The starting design was a nanobody modelled against a largely helical face of a bacterial DUF2383 domain-containing protein.

Target sequence: MNKNHDASDGIDDALIAEATAQLNQEIKVLDTWLAELAHAATSDEESMAAYQSYTDMRASRCEMLSSLANQIKGDGQSA

Starting nanobody: QVQLVESGGGLVQAGGSLRLACIASGRTFSRYAMAWFRQAPGKEREFVAAISSSGDITYYGESVKGRFTISRDNAKNTVYLQMNRLKPEDTAVYFCAAVFGKKSLTDLPSLYQFWGQGTQVTVSS

Folding the sequences together gives this model.
């Protein structure tokens, strides 16, 4: 069982919610930028590097969101 | 790949003006959106202003709107921050930042790819 007691008075939940909101906001911005690069229809080296960079940044945020979600599920085990 | 160097900081009296410059070295400055952020001791980094790669779109933090103007000269690989009617609350280290893309404007510092070392601005009362 998780050694972090779920008896936290909501502080951990509030921090998780804030981090989740920030990550989702960052993903939303990254999706906008990826769409813009795709619409430009250019494949020069710099555009491709930027697209890869934004893709990597987006993947990192998705992994962080998964990690936060697992913290919540790890406490419950049923979800 | 893009190196940024700020200059123009210093000590100024309240009500005065300063002009910061951020010179980019490397390639393709004209393809990067640029921003200024600032950080006072013990505080979180605060968004100041951003400008699109062509300079046609600008965006300002509420605390500086109407007093600060961001601009760029792509021929000189330079972005500027004109700061007017300075207040002691503007005292901070000012950082230049860059991100690839024509309209890649954001007030989220974590999304900017390249950063300068910062220049100190001190506004005395």
């Amino acid at each position: 069982m998780n050694k972090n007691h779920d008896a936290s008075d909501g502080i951990d939940d509030a921090l998780i919610a804030e981090a989740t909101a920030q990550l989702n906001q960052e993903i939303k911005v990254l999706d906008t930028w990826l769409a813009e690069l795709a619409h430009a229809a250019t494949s020069d080296e710099e555009s491709m590097a930027a697209y890869q960079s934004y893709t990597d940044m987006r993947a990192s945020r998705c992994e962080m969101l998964s990690s936060l979600a697992n913290q919540i599920k790890g406490d419950g085990q049923s979800a | 790949q893009v190196q940024l160097v700020e200059s123009g900081g210093g000590l100024v009296q309240a009500g005065g003006s300063l002009r910061l410059a951020c010179i980019a070295s490397g390639r393709t400055f004209s393809r990067y959106a640029m921003a200024w952020f600032r950080q006072a001791p013990g505080k979180e980094r605060e968004f100041v202003a951003a400008i699109s790669s062509s300079g046609d779109i600008t965006y300002y933090g509420e605390s500086v709107k109407g007093r600060f103007t961001i601009s760029r000269d792509n021929a000189k690989n330079t972005v500027y921050l004109q700061m007017n009617r300075l207040k002691p609350e503007d005292t901070a280290v000012y950082f230049c930042a860059a991100v690839f893309g024509k309209k890649s404007l954001t007030d989220l510092p974590s999304l900017y790819q390249f950063w300068g070392q910062g220049t100190q601005v001190t506004v005395s009362s």

Residues are numbered sequentially along each chain, not by an antibody scheme. All structures and binding effects are model predictions, and experiments might show otherwise.

The binder's CDR1 met an acidic patch: R31 formed salt bridges with target D44 and E46 and a hydrogen bond with S47, while T28 and Y32 hydrogen-bonded to E46. In CDR3, F100 lay against target L37, E46, S47 and A50, its backbone hydrogen-bonded to Y54. Binder V99, S104, T106 and L111 surrounded target W33, with V99 also reaching Y54 and L111 reaching E26, V29, L30 and M57. Binder L108 rested on target Q25 and E26, while S110 and Q113 hydrogen-bonded to target E26 and S53, respectively.

## Candidate 1: V99A

The V99A variant was likely a tighter binder than the starting design. Valine had touched target W33 and Y54. Alanine kept only W33, while binder Q113 gained packing and a hydrogen bond with Y54. The smaller side chain may have relieved crowding beside these aromatic rings. This became the current lead.

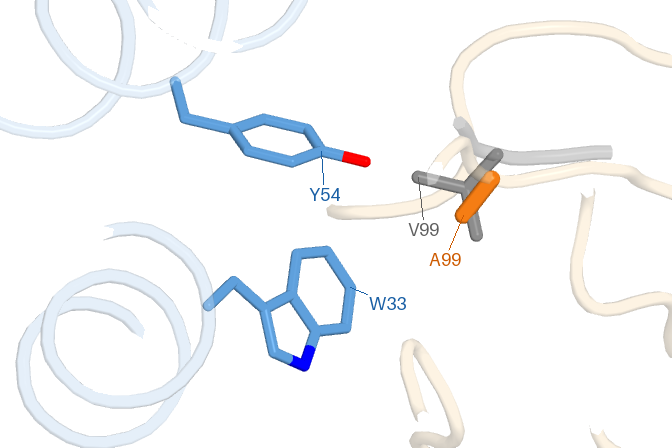
V99A beside target W33 and Y54, with the old side chain gray, the new one orange and target residues blue. Only one of the repeated predictions is pictured each time, with dashes for its possible hydrogen bonds; only those that persist from model to model count as bonds in the text.

## Candidate 2: L105V

L105V was predicted to compromise affinity severely. Leucine had only grazed target W33, and valine made no lasting contact. Elsewhere, binder S104 lost its packing on W33 and Q113 its hydrogen bond to target Y54. The leucine may therefore have helped shape the loop, and it was retained.

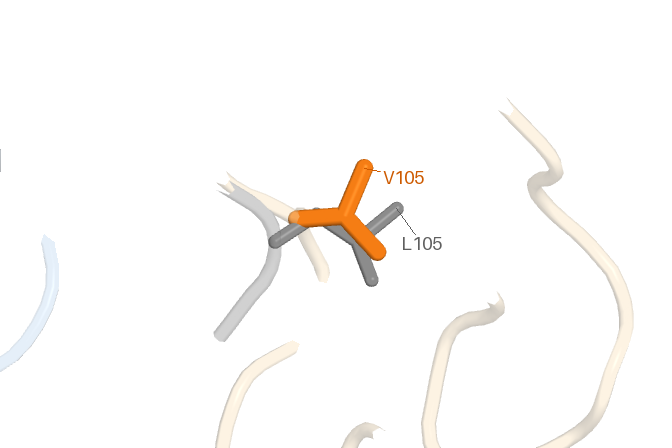
L105V, with no target residue close enough to be drawn.

## Candidate 3: S110I

In the model, S110I appeared to leave the binder much worse at binding. Serine had hydrogen-bonded to target E26, which an isoleucine side chain cannot do. The variant could not be placed reliably on the target, however, so the cause remained uncertain. The current lead stood.

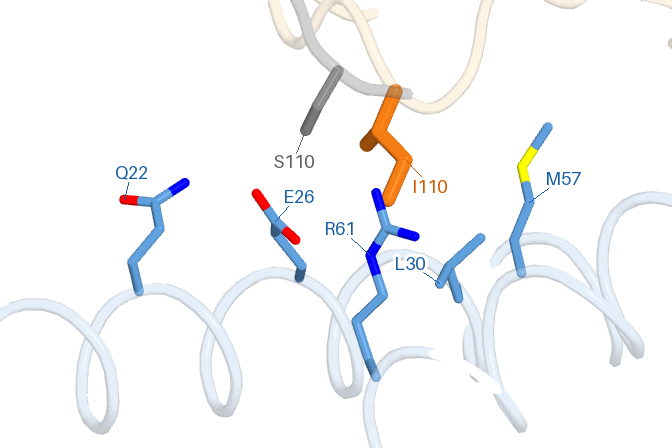
S110I near target Q22, E26, L30, M57 and R61.

## Candidate 4: F100D and K102R

With F100D and K102R, the complex was expected to hold far less tightly than the current lead's. No convincing binding arrangement emerged. Phenylalanine had covered target L37, E46, S47 and A50, whereas lysine had only brushed E36. Replacing a ring with a negative charge near target E46 was plausibly costly, but the swaps were not separated. Neither was kept.

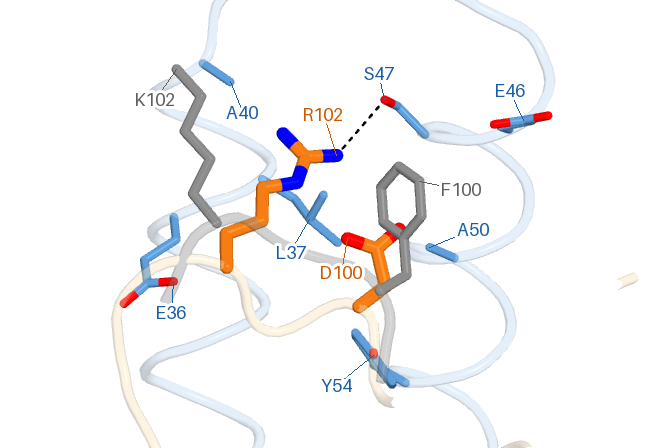
F100D and K102R with target E36, L37, E46, S47, A50 and Y54.

## Candidate 5: Q113L

For Q113L, the predicted verdict was a large impairment. Leucine preserved glutamine's packing on target Y54 but lost the hydrogen bond. The loop's contacts also shifted: binder F100 reached Y54, the K102 backbone bonded to target E36, and S104 traded packing on W33 for a backbone bond. A bulky hydrophobic group may have fitted poorly here, and the swap was dropped.

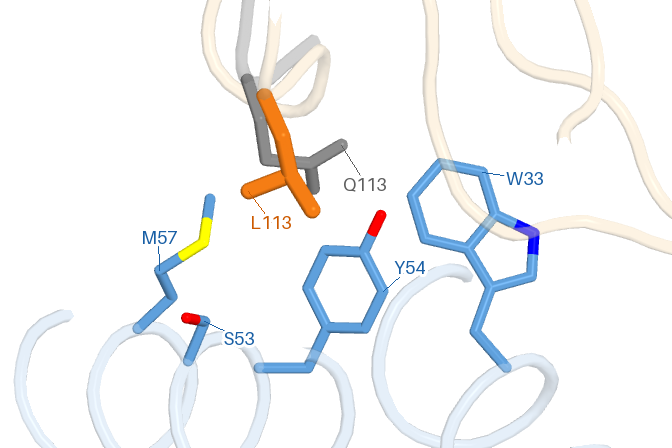
Q113L beside target W33, S53, Y54 and M57.

## Candidate 6: A33S and K103N

Together, A33S and K103N probably left the binder gripping more tightly. Binder position 33, in CDR1, had no stable target contact before or after. Lysine 103 had bonded to target E36 through its backbone, while asparagine hydrogen-bonded to E36, as its side-chain amide is suited to do. Binder Q113 lost its bond to target Y54. Neither swap could be credited alone, and both entered the current lead.

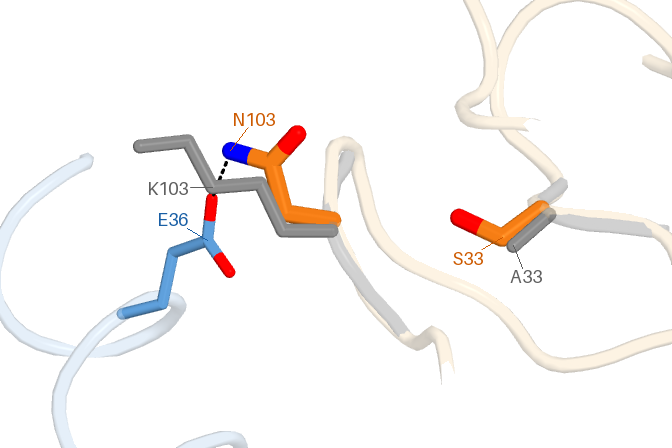
K103N and A33S, shown with target E36.

## Candidate 7: S110I

Tried on the updated lead, S110I was predicted to bind about as well as serine. Isoleucine packed against target E26 in place of the hydrogen bond. Binder N103 gained a backbone bond to target E36, and Q113 switched its bond from target S53 to Y54. The contrast with candidate 3 suggested that this swap's cost depended on the surrounding sequence. Serine stayed.

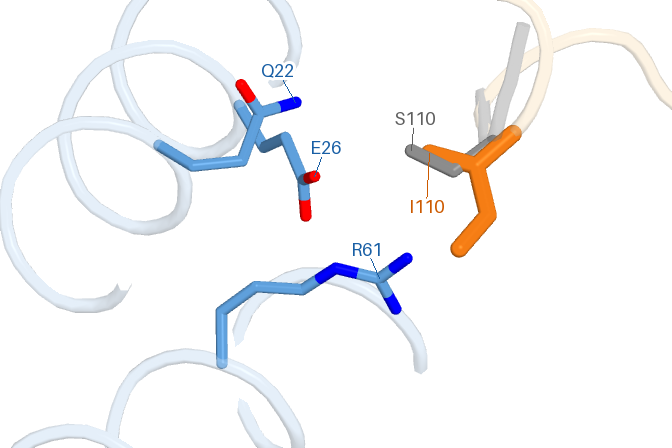
S110I near target Q22, E26 and R61.

## Candidate 8: N103P and Q113P

The N103P and Q113P pair lowered predicted affinity. Proline 103 lay against target W33 instead of bonding to E36, and proline 113 gave up glutamine's bond to S53. Binder S104 exchanged packing on W33 for hydrogen bonds to W33 and E36, while R31 lost its salt bridge to target E46. Proline restricts the backbone, so either swap might have reshaped the loop. Both were set aside.

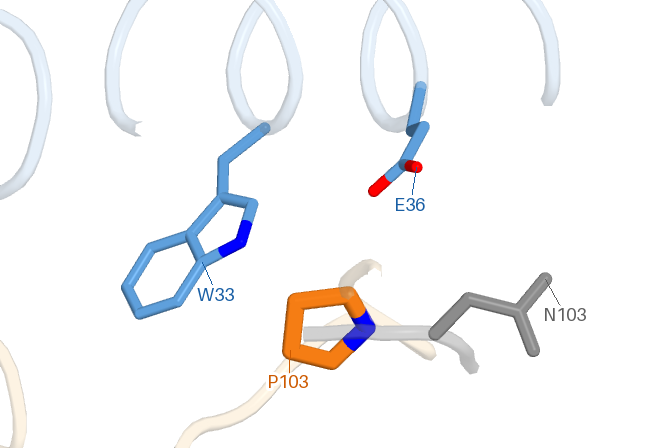
N103P beside target W33 and E36.

## Candidate 9: N103S

In the model, N103S left binding no better or worse. Serine lost the hydrogen bond to target E36 and only skimmed E36 and W33, while binder Q113 regained its bond to Y54. The bond to E36 thus seemed dispensable with a small polar residue here. The current lead kept asparagine.

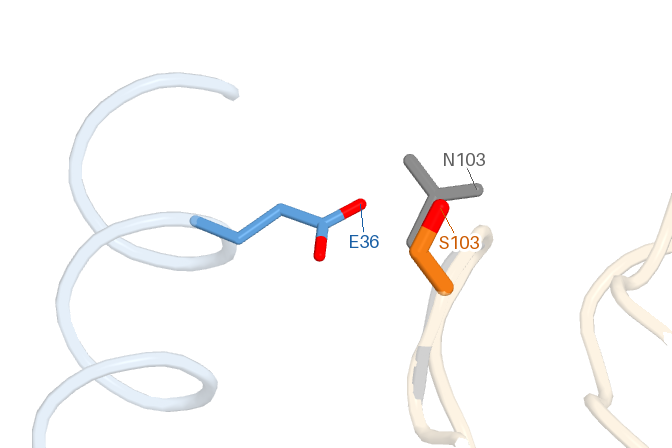
N103S beside target E36.

## Candidate 10: F100L

The F100L variant was expected to bind far less tightly than the current lead. Leucine retained the backbone bond to target Y54 and the packing on A50, but no longer reached L37, E46 or S47. Hydrophobicity alone was apparently insufficient, and the site seemed to need the breadth of the ring. Phenylalanine remained.

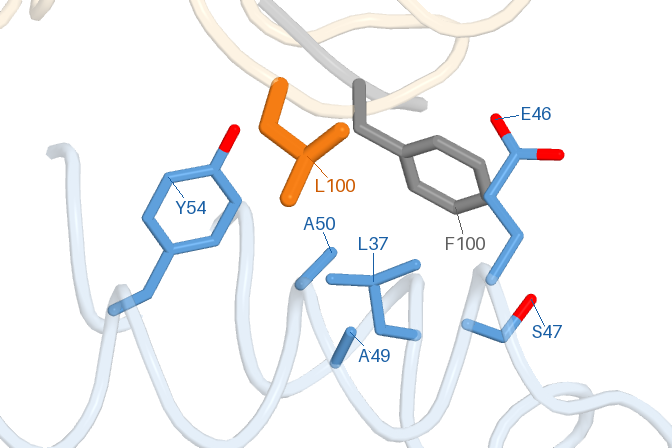
F100L among target L37, E46, S47, A49, A50 and Y54.

## Candidate 11: N103Q and L111V

Combining N103Q with L111V brought a large predicted impairment. Glutamine made only glancing contact with target E36. Valine still touched target L30 and W33 but lost leucine's reach to E26, V29 and M57. Binder T106 gained packing on V29, and S104 a bond to E36. An underfilled hydrophobic patch was a plausible cause, though N103Q may have contributed. Neither swap was kept.

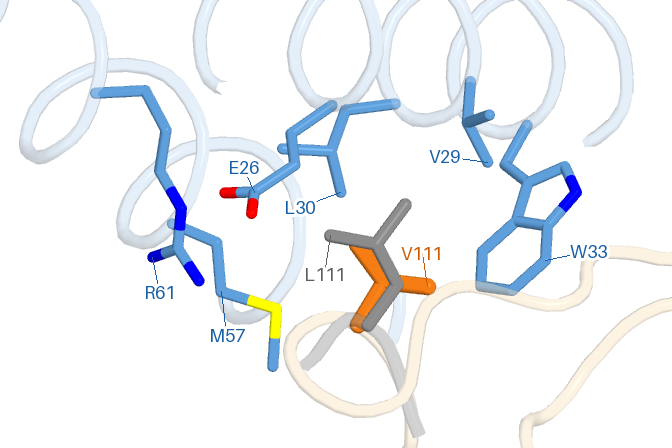
L111V among target E26, V29, L30, W33, M57 and R61.

## Candidate 12: N103M

N103M probably left the binder holding much less tightly. Methionine replaced the hydrogen bond to target E36 with packing on W33, E36 and Y54. Binder S104 exchanged its packing on W33 for a backbone bond, and Q113 bonded to Y54. Since serine had been tolerated, intrusion by a long hydrophobic chain seemed a likelier cause than the missing bond. The swap was discarded.

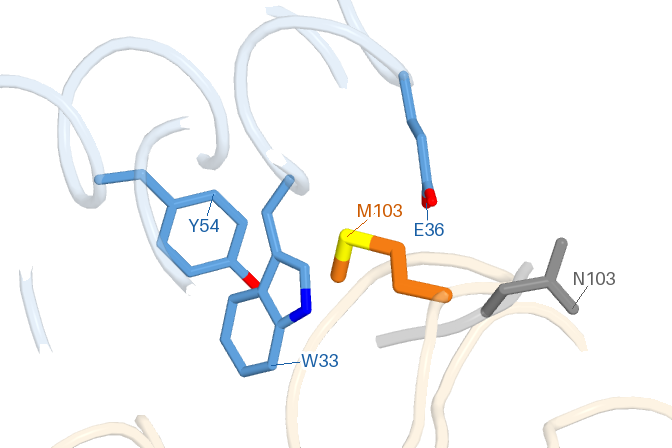
N103M beside target W33, E36 and Y54.

## Candidate 13: Q113T

The Q113T variant was likely tighter than the current lead. Threonine gave up the hydrogen bond to target S53 and scarcely touched Y54, while binder N103 lost its bond to E36. The contacts did not explain the gain, although a compact residue may have sat more easily here. This became the current lead.

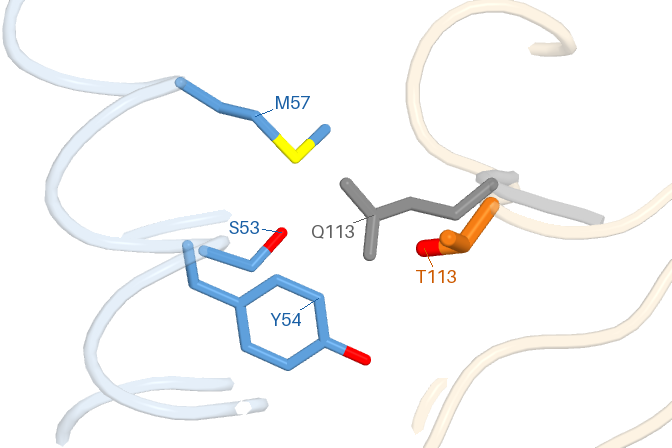
Q113T near target S53, Y54 and M57.

## Candidate 14: L111S

L111S sharply reduced predicted affinity, and no dependable model of the complex emerged. Leucine had spanned target E26, V29, L30, W33 and M57. A small polar serine would presumably leave this mostly hydrophobic surface uncovered, consistent with the suspicion raised by L111V. Leucine was retained.

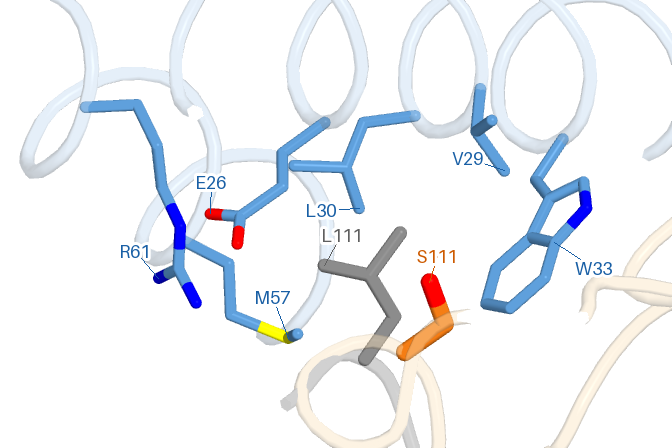
L111S laid onto the earlier design's pose, with target E26, V29, L30, W33, M57 and R61.

## Candidate 15: A99V

In the model, the reversal A99V appeared to make binding much worse. Valine kept alanine's contact with target W33 and again reached Y54. This agreed with candidate 1 and supported the inference that space beside these rings was limited, so that extra contact came at a cost. Alanine stayed.

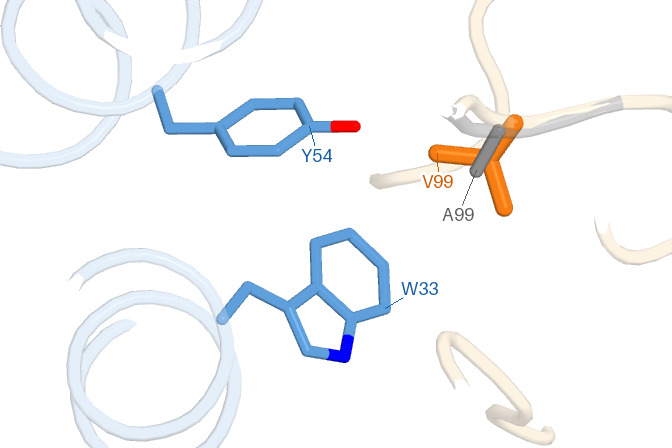
A99V beside target W33 and Y54.

## Candidate 16: T113P

The T113P variant was expected to bind about as tightly as the current lead. Proline lost threonine's faint touch on target Y54, while binder N103 recovered hydrogen bonding to E36, including through its backbone. Position 113 apparently needed no target contact. Because this variant differed from candidate 8 only at position 103, it also implicated N103P in that earlier loss. Threonine was kept.

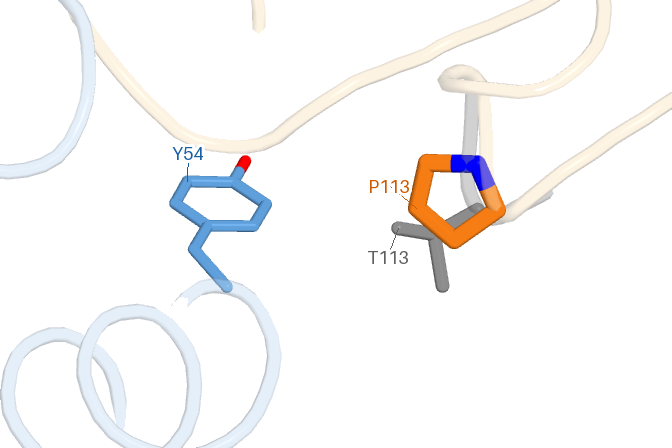
T113P near target Y54.

## Candidate 17: F100V and T113I

For F100V with T113I, the computed verdict was a severe impairment, with no trustworthy placement on the target. Valine removed the ring that had covered target L37, E46, S47 and A50, and isoleucine added hydrophobic bulk where threonine had grazed Y54. Both echoed earlier losses with leucine at these positions, but their shares were unknown. The current lead stood.

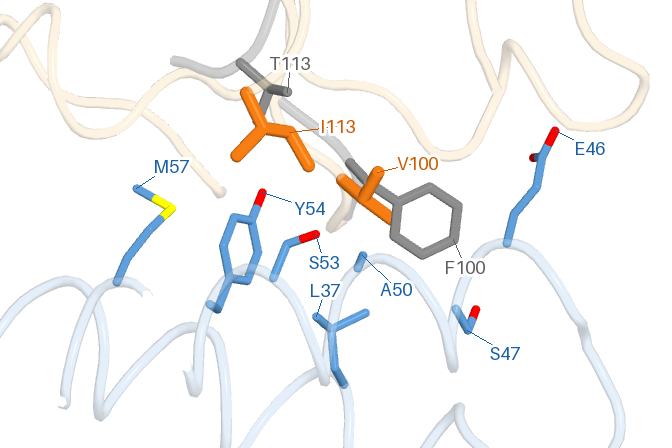
F100V and T113I with target L37, E46, S47, A50, S53, Y54 and M57.

## Candidate 18: S104L

S104L probably left the binder attached less tightly. Leucine extended serine's packing on target W33 to Y54, and the backbones of binder K102 and N103 gained bonds to E36. As at position 99, added bulk beside the aromatic pair may have outweighed the new contacts. Serine remained.

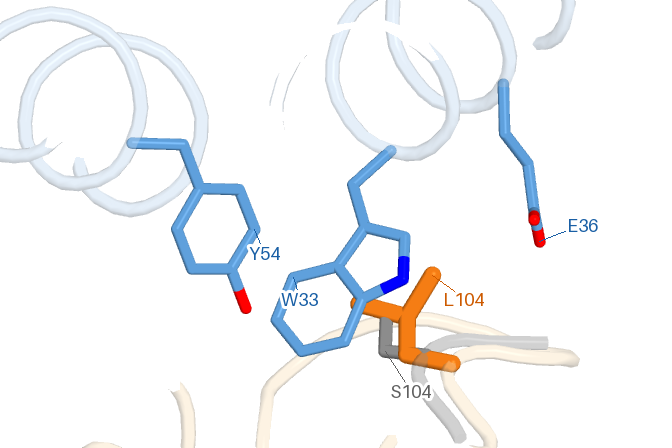
S104L beside target W33, E36 and Y54.

## The resulting design

The best design was candidate 13, carrying A33S, V99A, K103N and Q113T. It was predicted to bind far better than the start, with a confidently modelled interface.

Its sequence: QVQLVESGGGLVQAGGSLRLACIASGRTFSRYSMAWFRQAPGKEREFVAAISSSGDITYYGESVKGRFTISRDNAKNTVYLQMNRLKPEDTAVYFCAAAFGKNSLTDLPSLYTFWGQGTQVTVSS

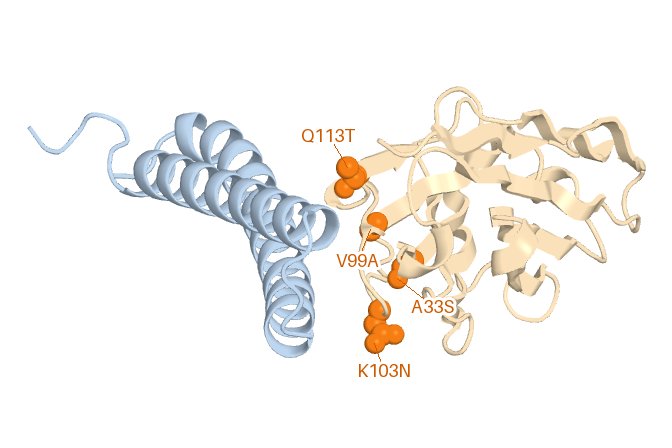
The whole final complex, with the target pale blue, the binder pale orange and side chains that differ from the start as orange spheres.

Against this target, the predictions favored two anchors on the binder: a broad aromatic F100 over target L37, E46, S47 and A50, and a full-length hydrophobic L111 on the patch around V29, L30, W33 and M57. Binder R31 and Y32 supplied positive charge and hydrogen bonding to the acidic D44 and E46 region, while T106 and L108 packed on target W33 and on Q25 and E26, respectively, though none of these binder residues was varied. Serine was the safer partner for E26 at binder position 110, and L105 was worth keeping despite its slight contact.

Around target W33 and Y54, the predictions favored compact binder residues: alanine at 99, serine at 104, asparagine or serine at 103, and threonine or proline at 113. The changes to avoid were shrinking either anchor, placing proline at 103, and adding hydrophobic bulk beside the target's aromatic pair, even when it created new contacts.